Interviewer: What is the target, and where does the binder sit?

Designer: The target is thioredoxin from Oopsacas minuta. A 71-residue minibinder pairs its first strand with a target strand and rests a helix against a nearby loop. All structures and outcomes here are a structural model's predictions, plausible but untested by experiment.

Interviewer: The target sequence is: MPSSTFEISSMEELDLLLTSTNSPLVMYFYADWCTPCELMSPSIEEFTEDFDDMKFVKVNVELRKDIKSRYGIEIVPACVILNQGEELYTFYGARKDALQDVLSQIQLNYCYE

The starting binder is: RRLILIPFDEDGSNSWVEIDVDGKRIIVRVRDKNGVERTYDLTGKVDADELAKRLAKLTIDEAIRIVEELA

The two are predicted to dock like this:
């Protein structure tokens, strides 16, 4: 089944995204062994489609320990939300409604003029 | 300025801790299980990321106790 959310596969790919992205970037950190991540992943797919004025990417922390370490992520699921390279928000946990509220606020503040 | 939000999924009470980092200032806001919000200035007393990692592993009551002890 195709996923609508892009998987980051290298630090170089992340760096290119960071320099080429003018909209908010939502980085979703997960692991295959993480049961709350399994519950949250469908929500991330929905948000990727619903918040199409932002970019969503996902990072497997077991495959990308370098990216995990760069952002200091020790607990999954987690989201780091950036705008033009600056970290705006860090969100921990598998609470869909709370994350949606954060995303809606960012959309209002950074995606519309 | 950077915000760290830690929602606590305990019986649907909509409790949370928010760590607001603005330069060197660290302001922590909490919402307990009863909906009571409190604000604490922890500037110069904590590293925001270390605090967030510690609190995210706890219950809301334990997290608030730690924030209160640090303030």
């Amino acid at each position: 089944m195709p996923s609508s959310t892009f998987e980051i596969s290298s630090m170089e790919e992340l760096d290119l995204l960071l320099t080429s992205t003018n909209s908010p970037l939502v980085m979703y950190f997960y692991a295959d062994w993480c049961t709350p991540c399994e519950l949250m992943s469908p929500s991330i797919e929905e948000f990727t489609e619903d918040f199409d004025d932002m970019k969503f990417v996902k990072v497997n922390v077991e495959l990308r320990k370098d990216i995990k370490s760069r952002y200091g992520i020790e607990i999954v699921p987690a989201c780091v939300i950036l705008n033009q390279g600056e970290e705006l928000y860090t969100f921990y946990g598998a609470r869909k409604d709370a994350l949606q509220d954060v995303l809606s606020q960012i959309q209002l503040n950074y995606c519309y003029e | 300025r950077r915000l760290i939000l830690i929602p606590f999924d305990e019986d649907g009470s909509n409790s949370w801790v928010e760590i607001d980092v603005d330069g060197k200032r660290i302001i922590v806001r909490v919402r307990d299980k009863n909906g009571v919000e409190r604000t604490y200035d922890l500037t110069g007393k904590v590293d925001a990321d270390e605090l967030a990692k510690r609190l995210a592993k706890l219950t809301i009551d334990e997290a608030i106790r730690i924030v209160e002890e640090l303030a």

Each trial is compared with the best design so far, the parent sequence. What happens with the binder swaps D9Y and N14E?

Designer: Both sit in a loop, where D9 rests against target R95 and N14 grazes it. The variant ranks lower. It has no reliable pose, so contacts cannot tell us which swap is responsible.

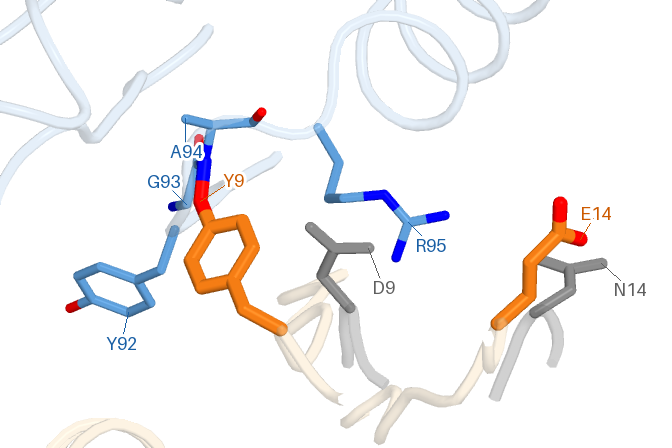
D9Y and N14E near target Y92, G93, A94 and R95, with old side chains in gray, new ones in orange and target residues in blue. Dashes in these pictures mark polar contacts in a single prediction; the discussion ignores those that don't recur across predictions.

Interviewer: What about L3I, I4L and K53R?

Designer: In the binder's strand, L3 makes backbone hydrogen bonds with target L88 and T90 and touches Y89, while I4 lies against target T90 and Y92. Helix residue K53 forms a salt bridge with target E74. The combination is predicted to be harmful. The model cannot place this variant with confidence, leaving the cause open.

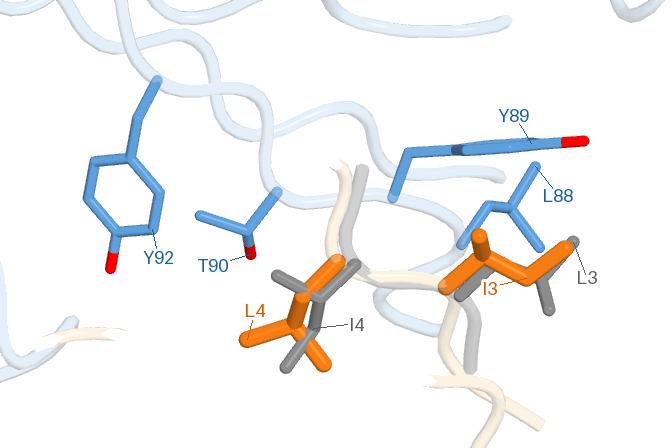
L3I and I4L beside target L88, Y89, T90 and Y92.

Interviewer: And P7V, F8L and A56D?

Designer: Strand residue P7 contacts target F91, R95 and A98. Loop residue F8 only brushes target R95, as helix residue A56 does target I75. Predicted affinity decreases, and no dependable pose emerges. A charge beside the hydrophobic I75 could be costly, but that swap is not isolated.

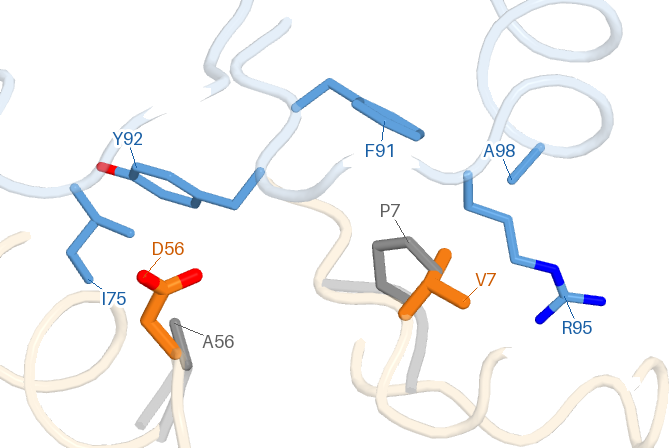
P7V and A56D laid onto the parent's pose, with target I75, F91, Y92, R95 and A98.

Interviewer: How do L5K and A56V fare?

Designer: Binder L5 pairs its backbone with target T90 and Y92 and leans on F91, while A56 hardly reaches target I75. Together the swaps are predicted to be neutral, so the starting design remains the parent sequence. K5 keeps leucine's contacts, and the larger V56 meets target I75 and Y92. Added contact does not guarantee a gain.

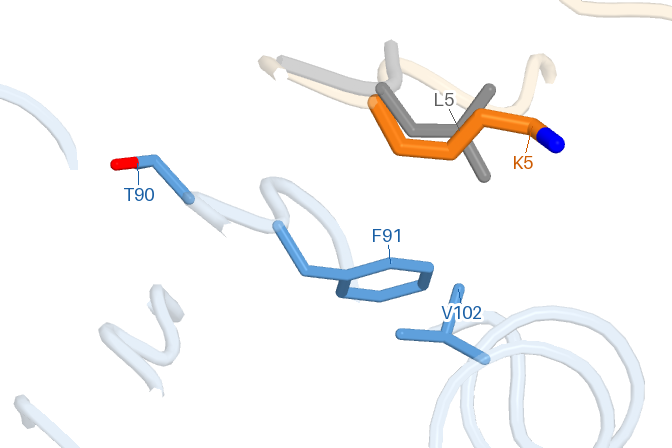
L5K with target T90, F91 and V102.

Interviewer: Suppose L5K comes with P7F and N14D.

Designer: In the parent, L5 lies against target F91, P7 touches target F91, R95 and A98, and N14 skims target R95. This variant is predicted to bind far more tightly, and all three swaps enter the parent sequence.

F7 keeps proline's partners and adds a backbone hydrogen bond to target Y92. Proline lacks an amide hydrogen, so replacing it may extend the strand pairing. D14 forms a salt bridge with target R95, and K5 shifts from target F91 to Y89 while keeping its backbone bonds. Elsewhere, binder I6, K53 and K57 gain contacts with target Y92, G72 and E74 respectively, and binder D9 draws back from R95. This trial cannot divide the credit among the swaps.

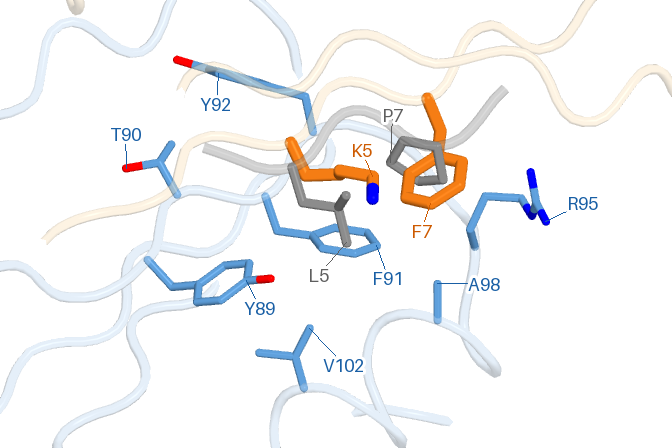
P7F and L5K among target Y89, T90, F91, Y92, R95 and A98.

Interviewer: What do R1M and R2F do?

Designer: R1, at the binder's tip, has only a glancing contact with target L88. Strand residue R2 forms a salt bridge with target E87 and a hydrogen bond with T90. The pair is predicted to be strongly deleterious, with no trustworthy pose. Removing two positive charges near the acidic E87 may contribute.

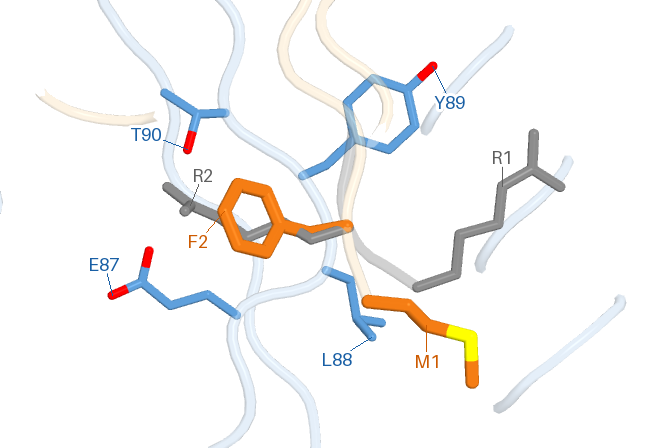
R2F and R1M laid onto the parent's pose, beside target E87, L88, Y89 and T90.

Interviewer: And L3I by itself?

Designer: L3 pairs with the backbone of target L88 and T90 and touches Y89. Predicted affinity increases, and I3 joins the parent sequence. Its contacts are the same, so they don't explain the gain, though isoleucine's beta-branched side chain generally suits a strand. The earlier loss involving L3I probably reflects its companion swaps or the different parent.

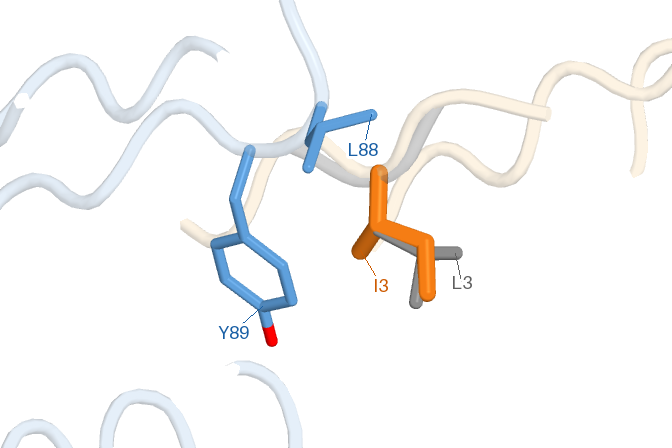
L3I next to target L88 and Y89.

Interviewer: What does R2K change?

Designer: R2 lies against target E87 and L88, with its salt bridge to E87 and hydrogen bond to T90. The swap is predicted to be harmless but brings no gain, so R2 stays. Lysine retains only a packing contact with E87. Arginine's specific bonds therefore seem dispensable, at least while the positive charge remains.

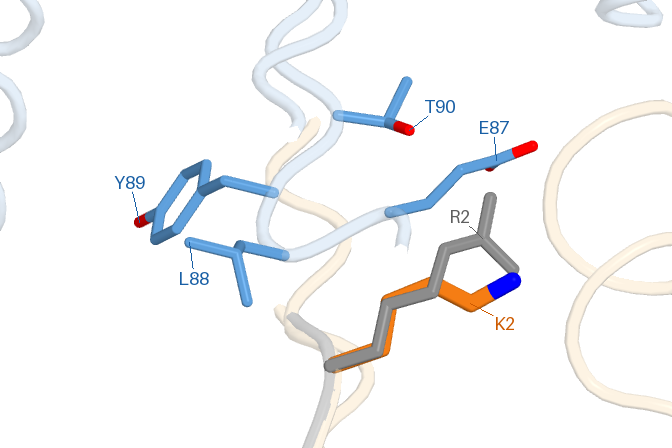
R2K alongside target E87, L88, Y89 and T90.

Interviewer: How about R2H with D14S?

Designer: Both old residues form salt bridges, R2 with target E87 and D14 with target R95. This design ranks lower. H2 touches target E87 and Y89 and hydrogen bonds to T90, while S14 scarcely reaches R95. Both bridges are gone, and either loss could matter, even though binder K53 gains one with target E74.

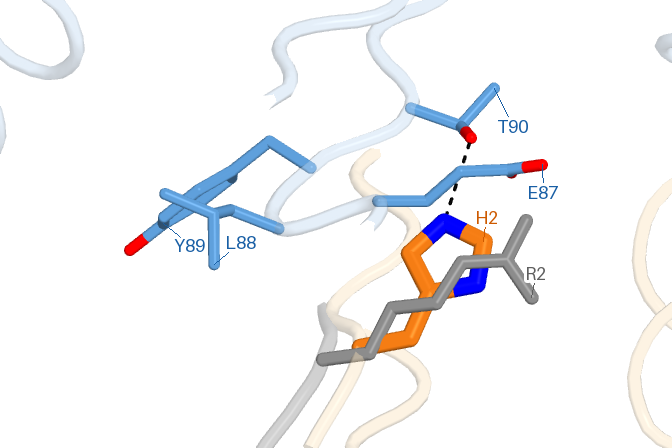
R2H with target E87, L88, Y89 and T90.

Interviewer: What if K5L restores the original leucine?

Designer: K5 rests on target Y89 and pairs with the backbone of T90 and Y92. The reversal is predicted to bind far more weakly, and the model finds no convincing placement. Since L5K with A56V is neutral in the starting design, lysine's value probably depends on its surroundings, perhaps the arrangement that arrives with binder F7 and D14.

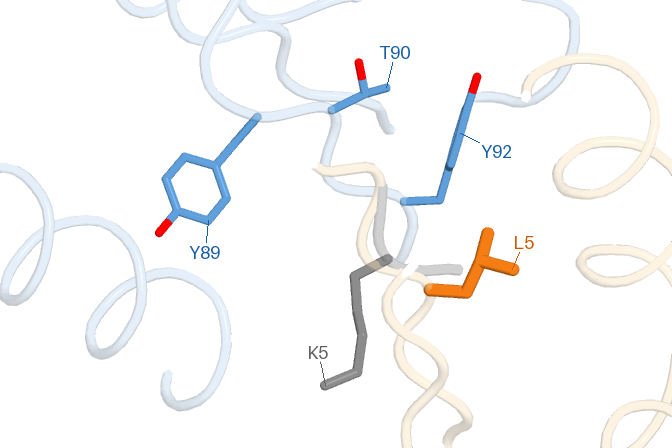
K5L near target Y89, T90 and Y92.

Interviewer: In the helix, what comes of K53L?

Designer: K53 contacts target G72 and E74. The swap is predicted to be deleterious. Leucine still touches E74 but loses G72. A positive side chain may also suit this acidic spot better, although the parent shows no salt bridge from K53.

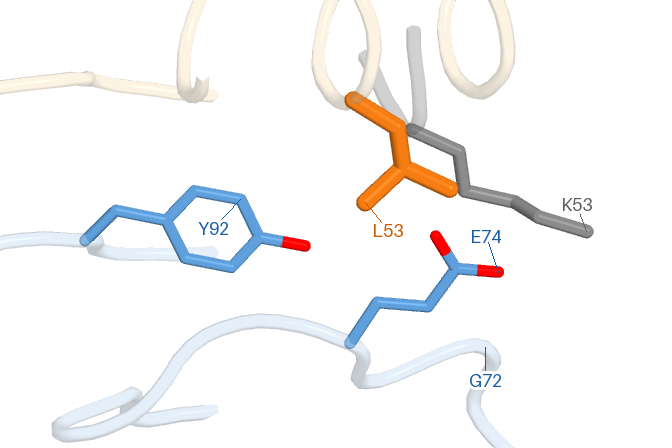
K53L with target G72, E74 and Y92.

Interviewer: And D14Q in the loop?

Designer: D14 makes its salt bridge with target R95. With glutamine, predicted affinity decreases. Q14 makes only faint contact with R95, and because this swap stands alone, it suggests that the charge pairing contributes.

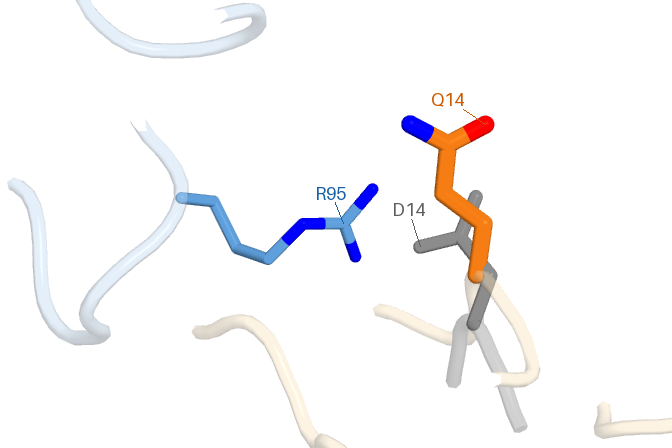
D14Q beside target R95.

Interviewer: What happens with R2H, I3H and F7Y together?

Designer: Along the binder's strand, R2 bridges to target E87, I3 touches target Y89, and F7 meets target F91, R95 and A98. The variant ranks lower. H3 and Y7 keep their predecessors' contacts, while H2 loses E87, lies against target L88 and Y89, and still bonds to T90. The lost charge or the greater polarity at positions 3 and 7 could be responsible.

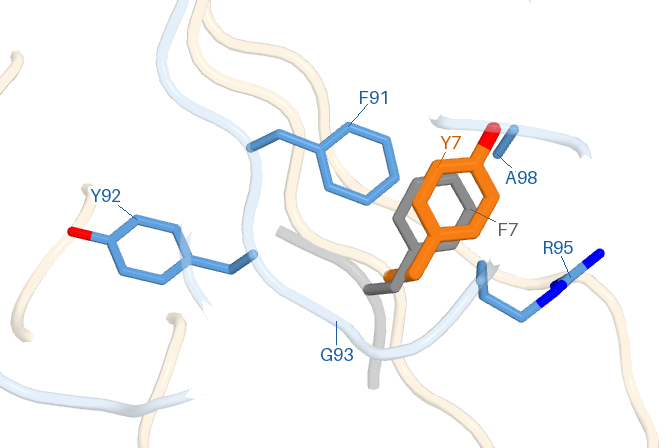
F7Y among target F91, Y92, G93, R95 and A98.

Interviewer: How does D9E with A56V turn out?

Designer: Both old residues are at the fringe of the interface, D9 by target R95 and A56 by target I75. The pair is predicted to be beneficial, and both enter the parent sequence. V56 nestles against target E74, I75 and Y92, whereas E9 only grazes target A94 and R95. Valine may fill a gap, but it is never tested alone, and its earlier pairing with L5K is neutral.

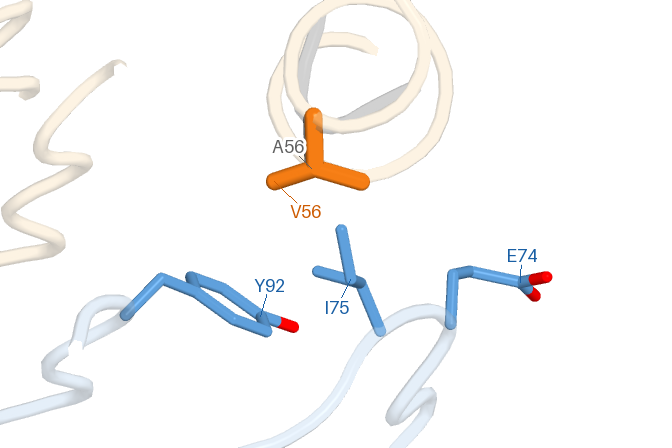
A56V with target E74, I75 and Y92.

Interviewer: What about S13E?

Designer: Loop residue S13 is only just in contact with target R95. The variant ranks about the same, so serine stays. E13 remains marginal too, although binder F8 gains a backbone hydrogen bond to R95. The new acid forms no salt bridge, suggesting that a charge needs suitable placement to help.

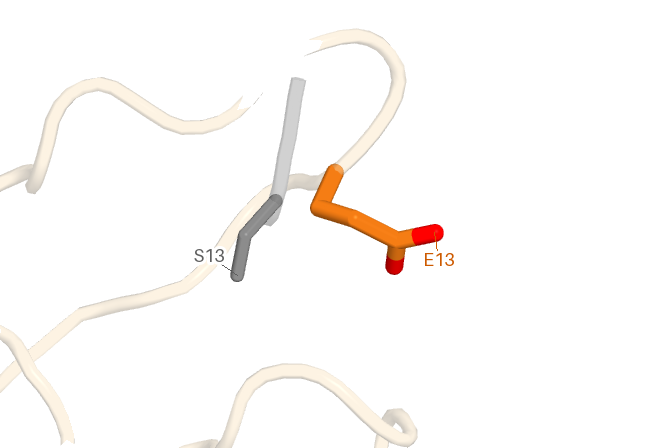
S13E, with no target residue close enough to be drawn.

Interviewer: And R2Q with D14Y?

Designer: R2 bridges to target E87 and bonds to T90, and D14 bridges to target R95. Predicted affinity decreases sharply. Q2 touches and hydrogen bonds to E87, and Y14 lies against R95, but neither salt bridge survives. Uncharged contacts seem a poor substitute here, though each swap's share is unknown.

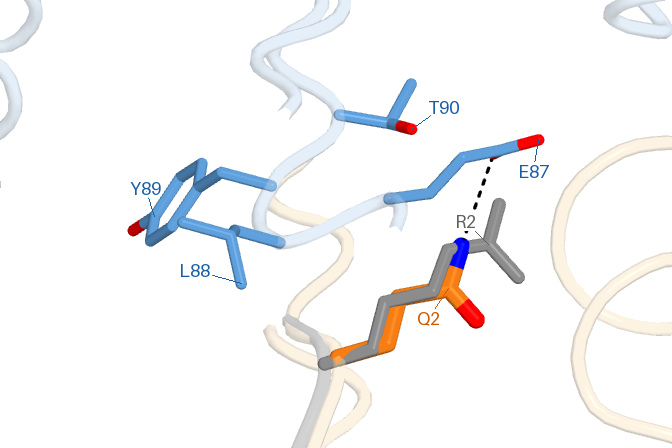
R2Q near target E87, L88, Y89 and T90.

Interviewer: Which design ranks highest overall?

Designer: The one carrying L3I, L5K, P7F, D9E, N14D and A56V. It ranks far higher than the start, and its interface is modelled with confidence.

Its sequence is: RRIIKIFFEEDGSDSWVEIDVDGKRIIVRVRDKNGVERTYDLTGKVDADELAKRLVKLTIDEAIRIVEELA

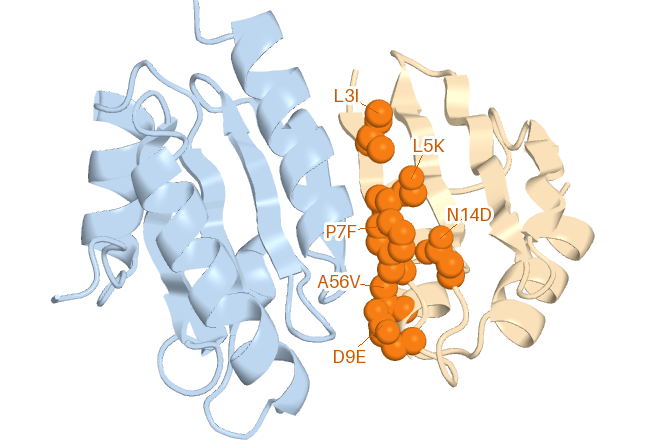
The whole final complex, with the target in pale blue, the binder in pale orange and side chains that differ from the start as orange spheres.

Interviewer: So what does this target want from a binder?

Designer: The predictions favor a strand whose positions 3, 5 and 7 pair with the backbone of target L88, T90 and Y92. Beside target Y89, they prefer isoleucine at binder position 3 and lysine at 5. Binder I4 and I6 cover target Y92, and phenylalanine at 7 fits against target F91, R95 and A98, though its benefit is never isolated.

Around that strand they favor complementary charges: arginine or lysine at binder position 2 by target E87, aspartate at 14 by target R95, and lysine at 53 by target E74, which binder K57 also engages. A small hydrophobic valine at 56 appears to suit target I75 and Y92.

They disfavor leucine at 5 or 53 in the improved interface, and uncharged residues at 14. Every variant without a positive charge at 2 also ranks lower, although each carries other swaps as well.